User: The target is the UPF0102 protein GCM10010885_00530 from Bacillota.

Target sequence: MRANRTDIGRLGEQFAAEYVERCLGWRVVARNWRTRRGELDLVALDGETLVMVEVRTRQTDRYGTPEESVDARKVNRLLRVARQFVAQTPGFAAAEVRFDLIAVDVADGMVGQFRHVRRITDDVAW

Starting nanobody, numbered sequentially along the chain: DVQLQASGGGSVQAGGSLRLSCVASQNIEELIVMGWYRQVPGSQRERVALILFSSSIVAGSVEGRFTISRDNAKNSIYLQMNNLKPEDSAVYYCRAHTEGNYWGQGTQVTVSS

Structure prediction before any mutation:
């Protein structure tokens, strides 16, 4: 059964949250955390590591690889918002932080494929 | 690697029913997106149904007639096909998507008028 109204961005974010919790065993601690500087789509704990998950969603029924890169300006903005999250959220001041991408392809109101790219900022100082 | 075995195809008169089965070689709970596709000669495979966690969808052309379901204990997904029409005739394939795409062997469905 398909809902009467579809926001593909929200479908992608809902999938990413369920995927990290159900399939990876991570604990989601925030969704759509916003400041004046920007937004963190999904924040989760993989053990003691705080993972900031960028979620990208596109509408396509083609079989292909979702986008897997994030440019330097986006990375810098993500770093600033993530530091703000850690500073403002009790219990995370000393957390190890990692940035991941989940790229999601949606067709007909349902996720058809996805790709999880780990450590998209490995070469960037935290 | 994931192996998928599809079965349950056959010949049926229009208005009839068939149930397709797809058995996975590993724990189906670890397979994230699963579904059924169909193909007629000369065309690309078309999506018929998907199942993901507790949600499912079928293509508009089969809505109300086809249902996808999952049985974790039997490591299987099913496609219940009711009120079959000649245009449903095709080779049906099951698919699993986790780190890659895995396809079963096709099973032929033939619906005669």
């Amino acid at each position: 059964m398909r809902a009467n109204r579809t926001d593909i961005g929200r479908l992608g974010e809902q999938f990413a949250a369920e995927y990290v919790e159900r399939c990876l065993g991570w604990r989601v601690v925030a969704r759509n955390w916003r400041t004046r500087r920007g937004e963190l789509d999904l924040v989760a704990l993989d053990g003691e590591t705080l993972v900031m998950v960028e979620v990208r969603t596109r509408q396509t029924d083609r079989y292909g690889t979702p986008e897997e890169s994030v440019d330097a300006r986006k990375v810098n903005r993500l770093l600033r918002v993530a530091r703000q999250f850690v500073a403002q959220t009790p219990g995370f001041a000393a957390a190890e932080v990692r940035f991941d991408l989940i790229a999601v392809d949606v067709a007909d109101g349902m996720v058809g494929q996805f790709r999880h790219v780990r450590r998209i900022t490995d070469d960037v100082a935290w | 690697d994931v192996q998928l075995q599809a079965s349950g195809g056959g010949s049926v008169q229009a208005g009839g029913s068939l149930r397709l089965s797809c058995v996975a070689s590993q724990n189906i709970e670890e397979l994230i997106v699963m579904g059924w596709y169909r193909q007629v000669p000369g065309s690309q495979r078309e999506r018929v149904a998907l199942i993901l966690f507790s949600s499912s969808i079928v293509a508009g052309s089969v809505e109300g007639r086809f249902t996808i379901s999952r049985d974790n204990a039997k490591n299987s997904i099913y496609l219940q096909m009711n009120n079959l029409k000649p245009e449903d005739s095709a080779v049906y394939y099951c698919r699993a998507h986790t780190e890659g795409n895995y396809w079963g062997q096709g099973t032929q469905v033939t619906v005669s008028s």

Model: The structures and outcomes discussed here all come from computed interfaces, with no affinity measured in an experiment.

User: What happens with tryptophan in place of Ser56, in the binder's CDR2?

Model: Predicted affinity is essentially unchanged. Serine only grazes the target's Met110, and the much larger tryptophan does no more, so the extra bulk finds no apparent use. The starting design remains the parent sequence.

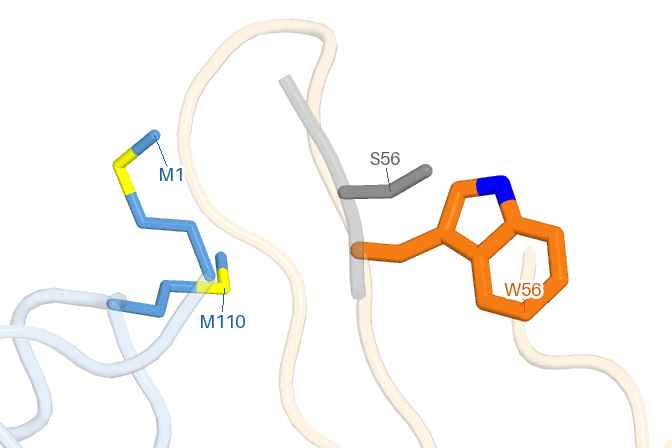
Tryptophan in place of Ser56 near target Met1 and Met110, with the old side chain gray, the new one orange and target residues blue. Each close-up shows one of several predicted models, with close polar atoms joined by dashes; some don't hold up in repeat predictions, and the text doesn't count them.

User: How about histidine in place of Leu50 and tyrosine in place of Phe53, both in CDR2, with alanine in place of CDR3's Asn101?

Model: This variant is far less likely to bind, by the model, and has no reliable placement. In the parent sequence, Leu50 rests on the target's Met110, while Phe53 lies against its helical residues Phe15, Glu18, Arg22 and Cys23. Asn101 contributes little contact. Added polarity may disturb the packing, but no single mutation can be blamed.

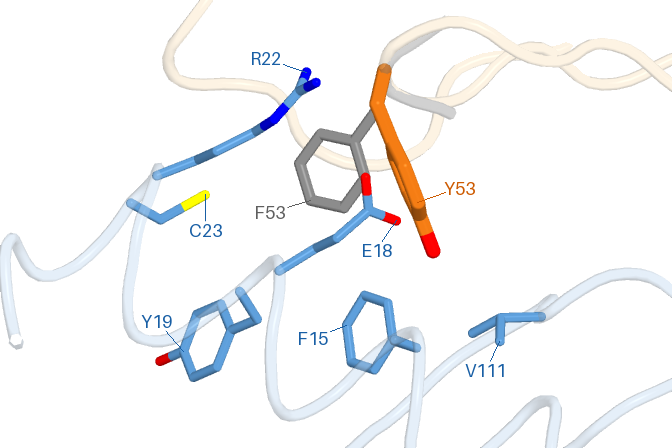
Tyrosine in place of Phe53, overlaid on the parent's pose near target Phe15, Glu18, Arg22 and Cys23.

User: And leucine in place of Glu30, in CDR1?

Model: The modelled interface holds about level. Neither side chain keeps in touch with the target, which probably explains why trading a charge for a hydrocarbon matters so little. The parent sequence stays.

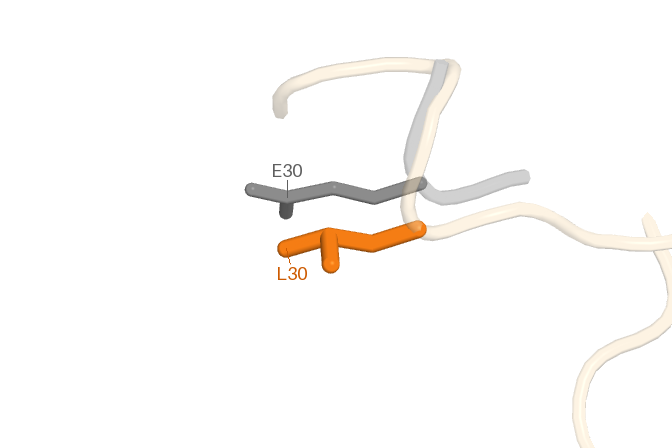
Leucine in place of Glu30, with no target residue near enough to draw.

User: What about tyrosine in place of CDR2's Ile57, with glycine in place of Glu99 and arginine in place of Gly100 in CDR3?

Model: Predicted affinity is higher, and this variant becomes the parent sequence. Tyrosine keeps isoleucine's packing against the target's Asp108 and Met110 and adds a hydrogen bond to Asp108, an acid well suited to its hydroxyl. The binder's Ser55 also settles against Met110. Positions 99 and 100 had no lasting contact, and now Gly99 merely brushes target Phe114. Tyrosine is a plausible source of the gain, though the mutations arrive together.

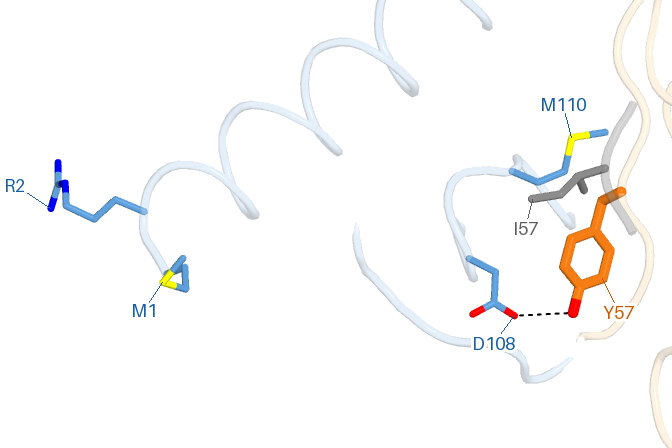
Tyrosine in place of Ile57, with target Asp108 and Met110.

User: Suppose isoleucine returns in place of Tyr57, with glycine in place of Arg95 and asparagine in place of His97 in CDR3?

Model: The modelled interface deteriorates sharply, leaving no dependable pose. Besides removing Tyr57's hydrogen bond, this alters the residues that hold a target strand. In the parent sequence, Arg95 bonds to that strand's backbone at Gly112, and His97 bonds to it at Phe114 while resting on Gln113 and Phe114. Each mutation's share of the damage is unclear.

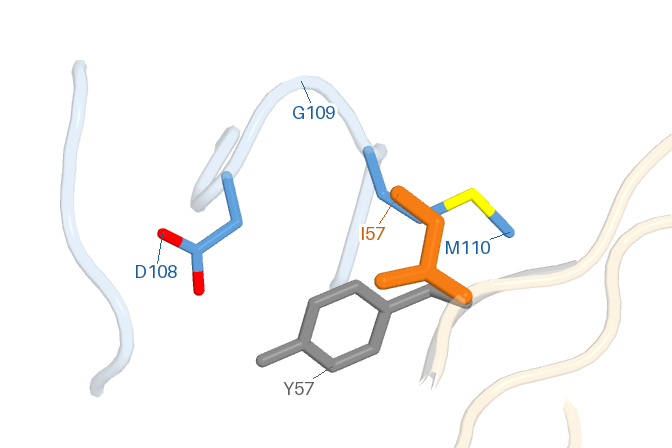
Isoleucine in place of Tyr57, overlaid on the parent's pose near target Asp108 and Met110.

User: What does aspartate in place of His97 do alone?

Model: Predicted affinity is lower. Aspartate keeps the packing and the backbone hydrogen bond, and even forms a salt bridge with target Arg115, while binder Ser55 leaves Met110. Perhaps the new charge pair cannot make up for the fit of histidine's ring.

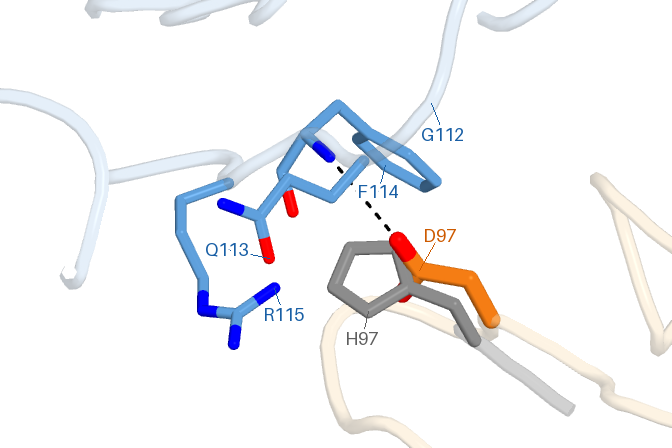
Aspartate in place of His97, with target Gln113, Phe114 and Arg115.

User: And tyrosine in place of CDR2's Leu52, glutamine in place of Phe53 and threonine in place of His97?

Model: The model makes this variant much less likely to bind and cannot place it with confidence. Leu52 normally nestles against target Phe15, Met110 and Val111. Enlarging it may crowd that patch, just as the binder loses Phe53's ring on the helical surface and His97's ring on the strand. These effects cannot be separated.

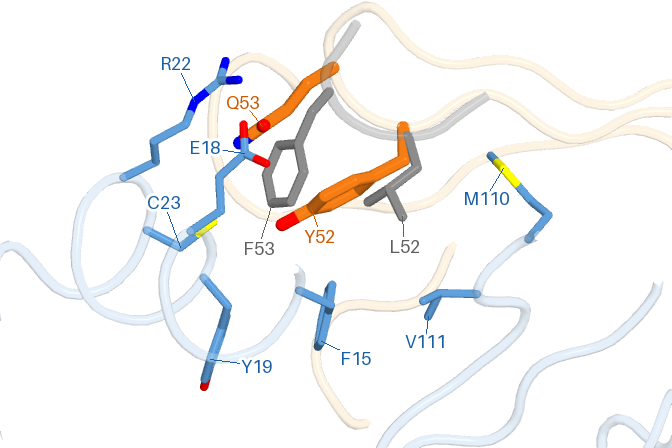
Tyrosine in place of Leu52 and glutamine in place of Phe53, overlaid on the parent's pose near target Phe15, Arg22 and Met110.

User: How does phenylalanine in place of Leu52 fare?

Model: The modelled interface deteriorates. The ring still meets target Phe15 but gives up Met110 and Val111, and binder Ser55 also loses Met110. A new hydrogen bond from binder Arg45's backbone to target Tyr63 does not compensate. The site seems too tight for a rigid aromatic group.

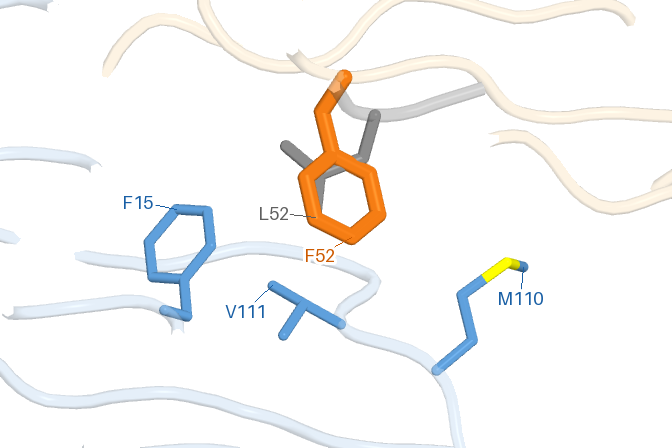
Phenylalanine in place of Leu52, with target Phe15, Met110 and Val111.

User: What about glutamate in place of Tyr57?

Model: Predicted affinity is far lower, and no trustworthy pose emerges. Where tyrosine donates a hydrogen bond to the target's Asp108 and covers Met110, glutamate would bring one negative charge up to another. Repulsion and lost packing are the likely causes.

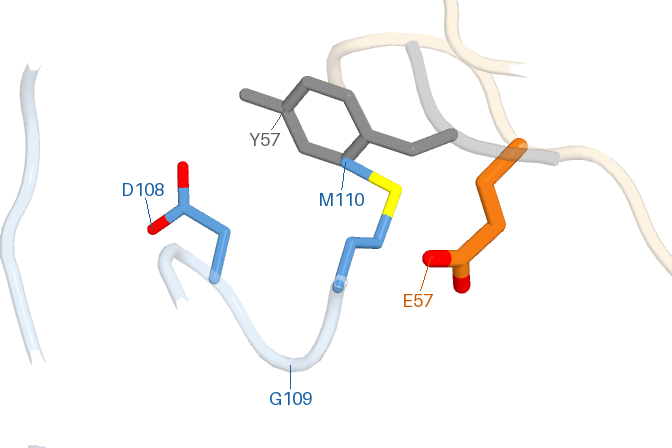
Glutamate in place of Tyr57, with target Asp108 and Met110.

User: And serine in place of Ile32, in CDR1?

Model: By the model, this variant is less likely to bind. Isoleucine touches target Phe15, Tyr19, Cys23 and Phe114, and serine keeps all but Cys23. Binder Phe53 gains Tyr19, but Ser55 and Trp103 lose their hold on target Met110 and Tyr63, respectively. A hydroxyl may sit poorly in such aromatic surroundings.

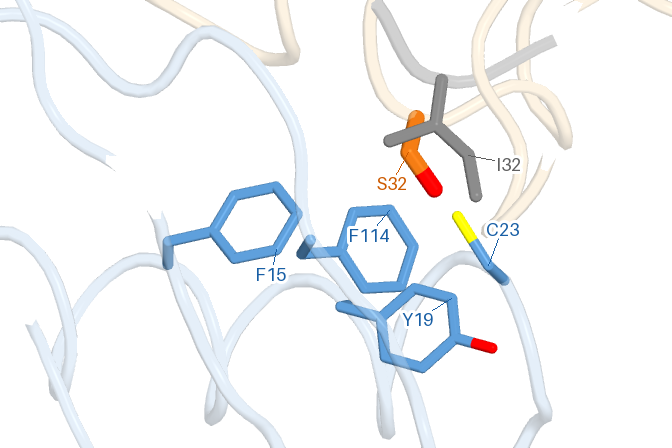
Serine in place of Ile32, with target Phe15, Tyr19, Cys23 and Phe114.

User: What happens with leucine in place of Phe53?

Model: The modelled interface deteriorates severely, with no convincing placement left. Leucine is still hydrophobic, so greasiness alone appears insufficient. Phenylalanine's broad, flat ring is probably needed to span the target's surface from Phe15 to Arg22 and Cys23.

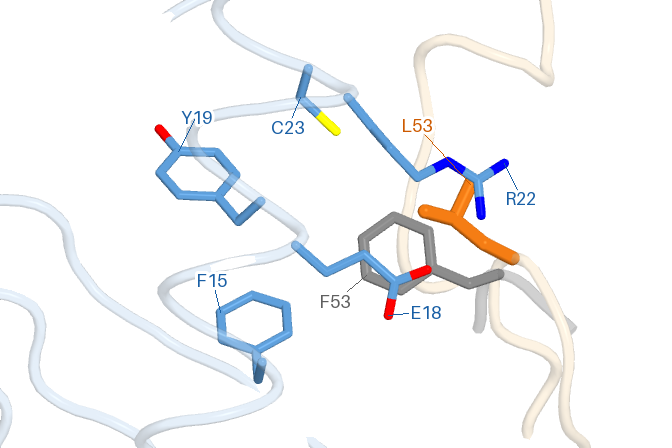
Leucine in place of Phe53, overlaid on the parent's pose near target Phe15, Glu18, Arg22 and Cys23.

User: And alanine in place of Leu52?

Model: The modelled interface improves, making this the new parent sequence. Alanine gives up leucine's packing and only skims target Met110, but its neighbors gain: binder Val33 now rests on target Phe15, and Phe53 reaches Tyr19. Together with the phenylalanine result, this suggests that less bulk at position 52 lets the surrounding residues seat more closely.

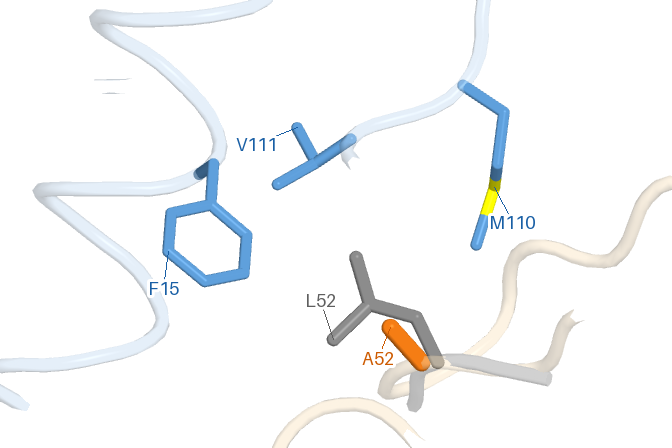
Alanine in place of Leu52, with target Phe15, Met110 and Val111.

User: What about aspartate in place of Leu50, leucine in place of Phe53 and aspartate in place of Asn101?

Model: Predicted affinity is much lower. Asp50 puts a charge against the target's nonpolar Met110, Leu53 falls short of Cys23, and Asp101 loses the hydrogen bond that asparagine now makes to target Tyr63's backbone. Binder Val33 and Trp103 lose packing too. Although binder Ser54 gains a hydrogen bond to target Glu18, binder Arg70 comes close to the like-charged target Arg22. Leu53 was harmful alone in an earlier parent, but the others may add to the cost.

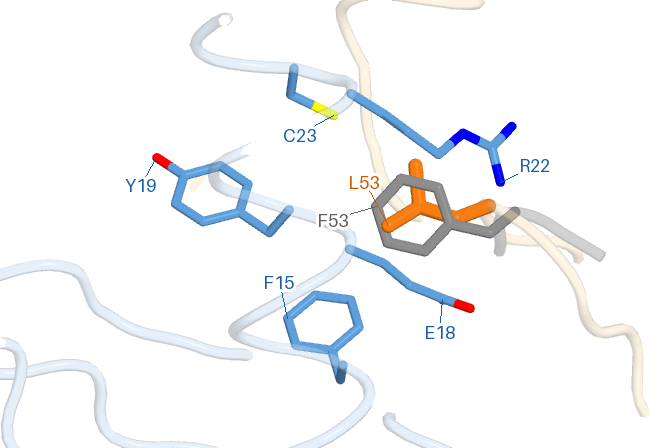
Leucine in place of Phe53, with target Phe15, Glu18, Tyr19, Arg22 and Cys23.

User: How does alanine in place of Ile32 do?

Model: It is more likely to bind, by the model, and is carried forward as the parent sequence. Alanine stays against target Phe15 and Phe114 but releases Tyr19 and Cys23, and binder Asn101 loses its backbone bond to the target. The contacts do not explain the gain. A small nonpolar group may fit better than bulky isoleucine or polar serine, though serine was tried with Leu52 still present.

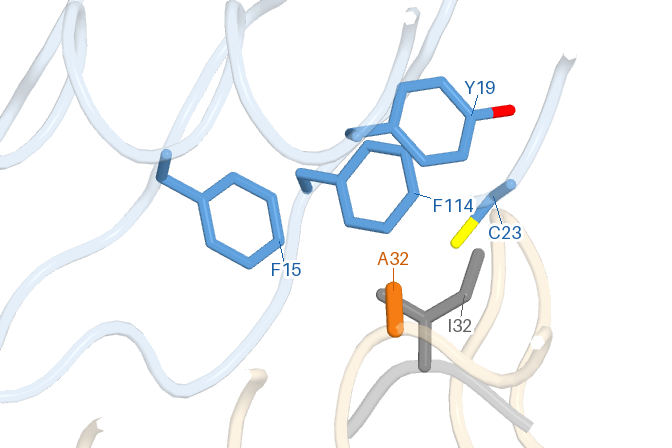
Alanine in place of Ile32, with target Phe15, Tyr19, Cys23 and Phe114.

User: What about asparagine in place of His97, by itself?

Model: The modelled interface deteriorates greatly. Asparagine preserves the hydrogen bond to target Phe114's backbone and still touches Gln113, but no longer packs against Phe114. The binder's framework Arg47 also loses a hydrogen bond to target Ala107's backbone. Hydrogen bonding alone apparently cannot replace histidine.

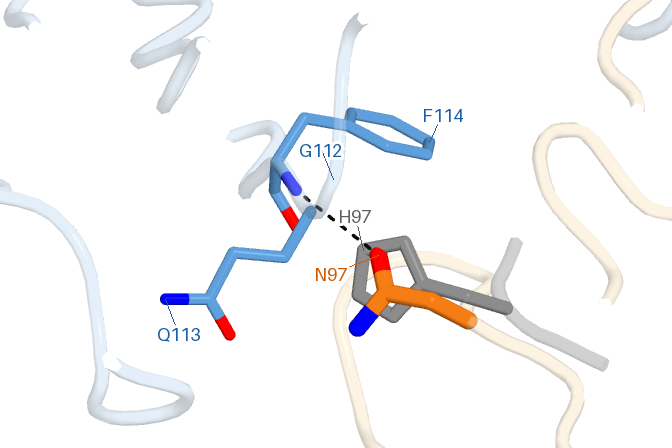
Asparagine in place of His97, with target Gly112, Gln113 and Phe114.

User: And threonine in place of CDR1's Val33?

Model: Predicted affinity is far lower. Valine sits against target Phe15, whereas threonine makes only glancing contact with Phe15 and Val111, and binder Arg47 loses its bond to Ala107. The two side chains are similar in shape, so the likely problem is a hydroxyl where the target prefers a methyl.

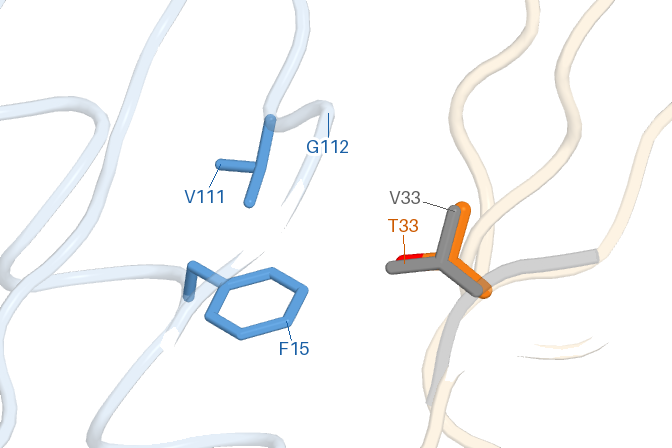
Threonine in place of Val33, with target Phe15, Val111 and Gly112.

User: What happens with arginine in place of His97?

Model: The variant is far less likely to bind, by the model. Arginine retains histidine's contacts with target Gln113 and Phe114, and binder Ala32 and Val33 even gain packing on Tyr19 and Phe114, respectively. Binder Arg47 again loses its bond to Ala107, but the contacts hardly account for so large a drop. Histidine's compact ring may fit in a way that aspartate, asparagine and arginine cannot.

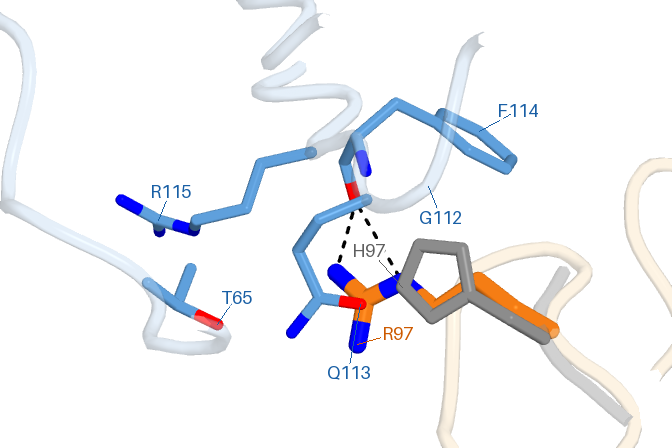
Arginine in place of His97, with target Gln113, Phe114 and Arg115.

User: And threonine in place of Arg95?

Model: The modelled interface deteriorates markedly. Threonine seems too short to reach the target's Gly112 backbone and makes no lasting contact. Binder His97 switches its hydrogen bond from Phe114 to Gly112, and Asn101 picks up one to target Gln113. Arginine's reach may therefore keep CDR3 aligned along the strand.

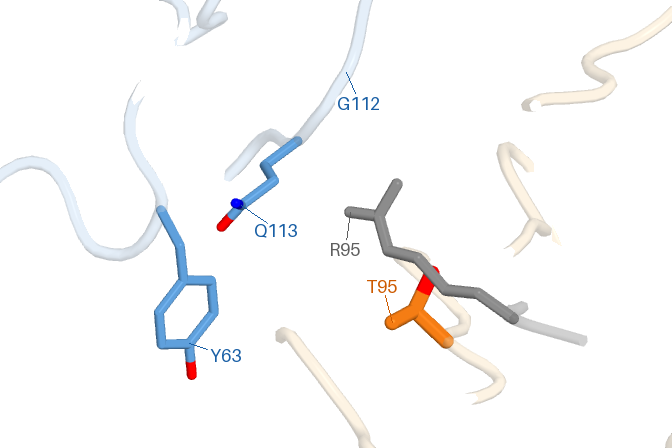
Threonine in place of Arg95, with target Tyr63, Gly112 and Gln113.

User: Which design comes out best, and what does this target want?

Model: The best carries Ala32, Ala52, Tyr57, Gly99 and Arg100. Its interface is confidently modelled, and its predicted affinity is far higher than the starting design's.

Final sequence: DVQLQASGGGSVQAGGSLRLSCVASQNIEELAVMGWYRQVPGSQRERVALIAFSSSYVAGSVEGRFTISRDNAKNSIYLQMNNLKPEDSAVYYCRAHTGRNYWGQGTQVTVSS

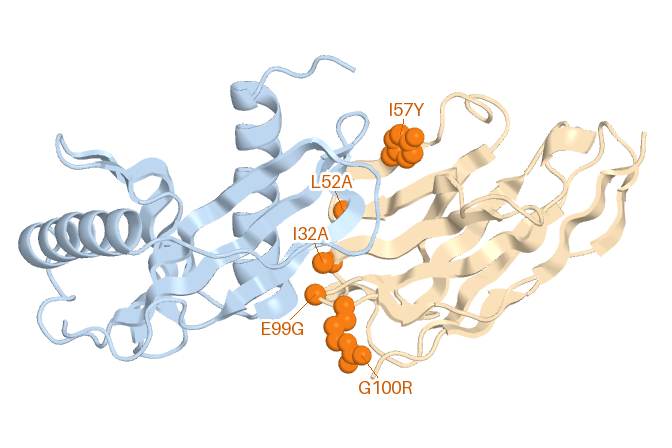
The final complex, with the target pale blue, the binder pale orange and side chains that differ from the start as orange spheres.

Model: Against the target's helical surface around Phe15, the predictions favor phenylalanine at binder position 53, nonpolar valine at 33, and small alanines at 32 and 52. Along the strand, they favor Arg95 reaching the backbone of target Gly112 and His97 both packing and hydrogen bonding at Phe114.

Around target Asp108 and Met110, the favored design has Tyr57 as a hydrogen-bonding ring, Arg47 as a salt-bridge partner, and Leu50 and Ser55 for packing. The binder's framework Tyr37 and Trp103 rest on target Tyr63.

The predictions argue against an acid at binder position 57, a bulky ring at 52, hydroxyls at 32 or 33, and the tested replacements for Phe53, Arg95 and His97. The mutations at 30 and 56, which lie away from the interface or at its edge, make little predicted difference.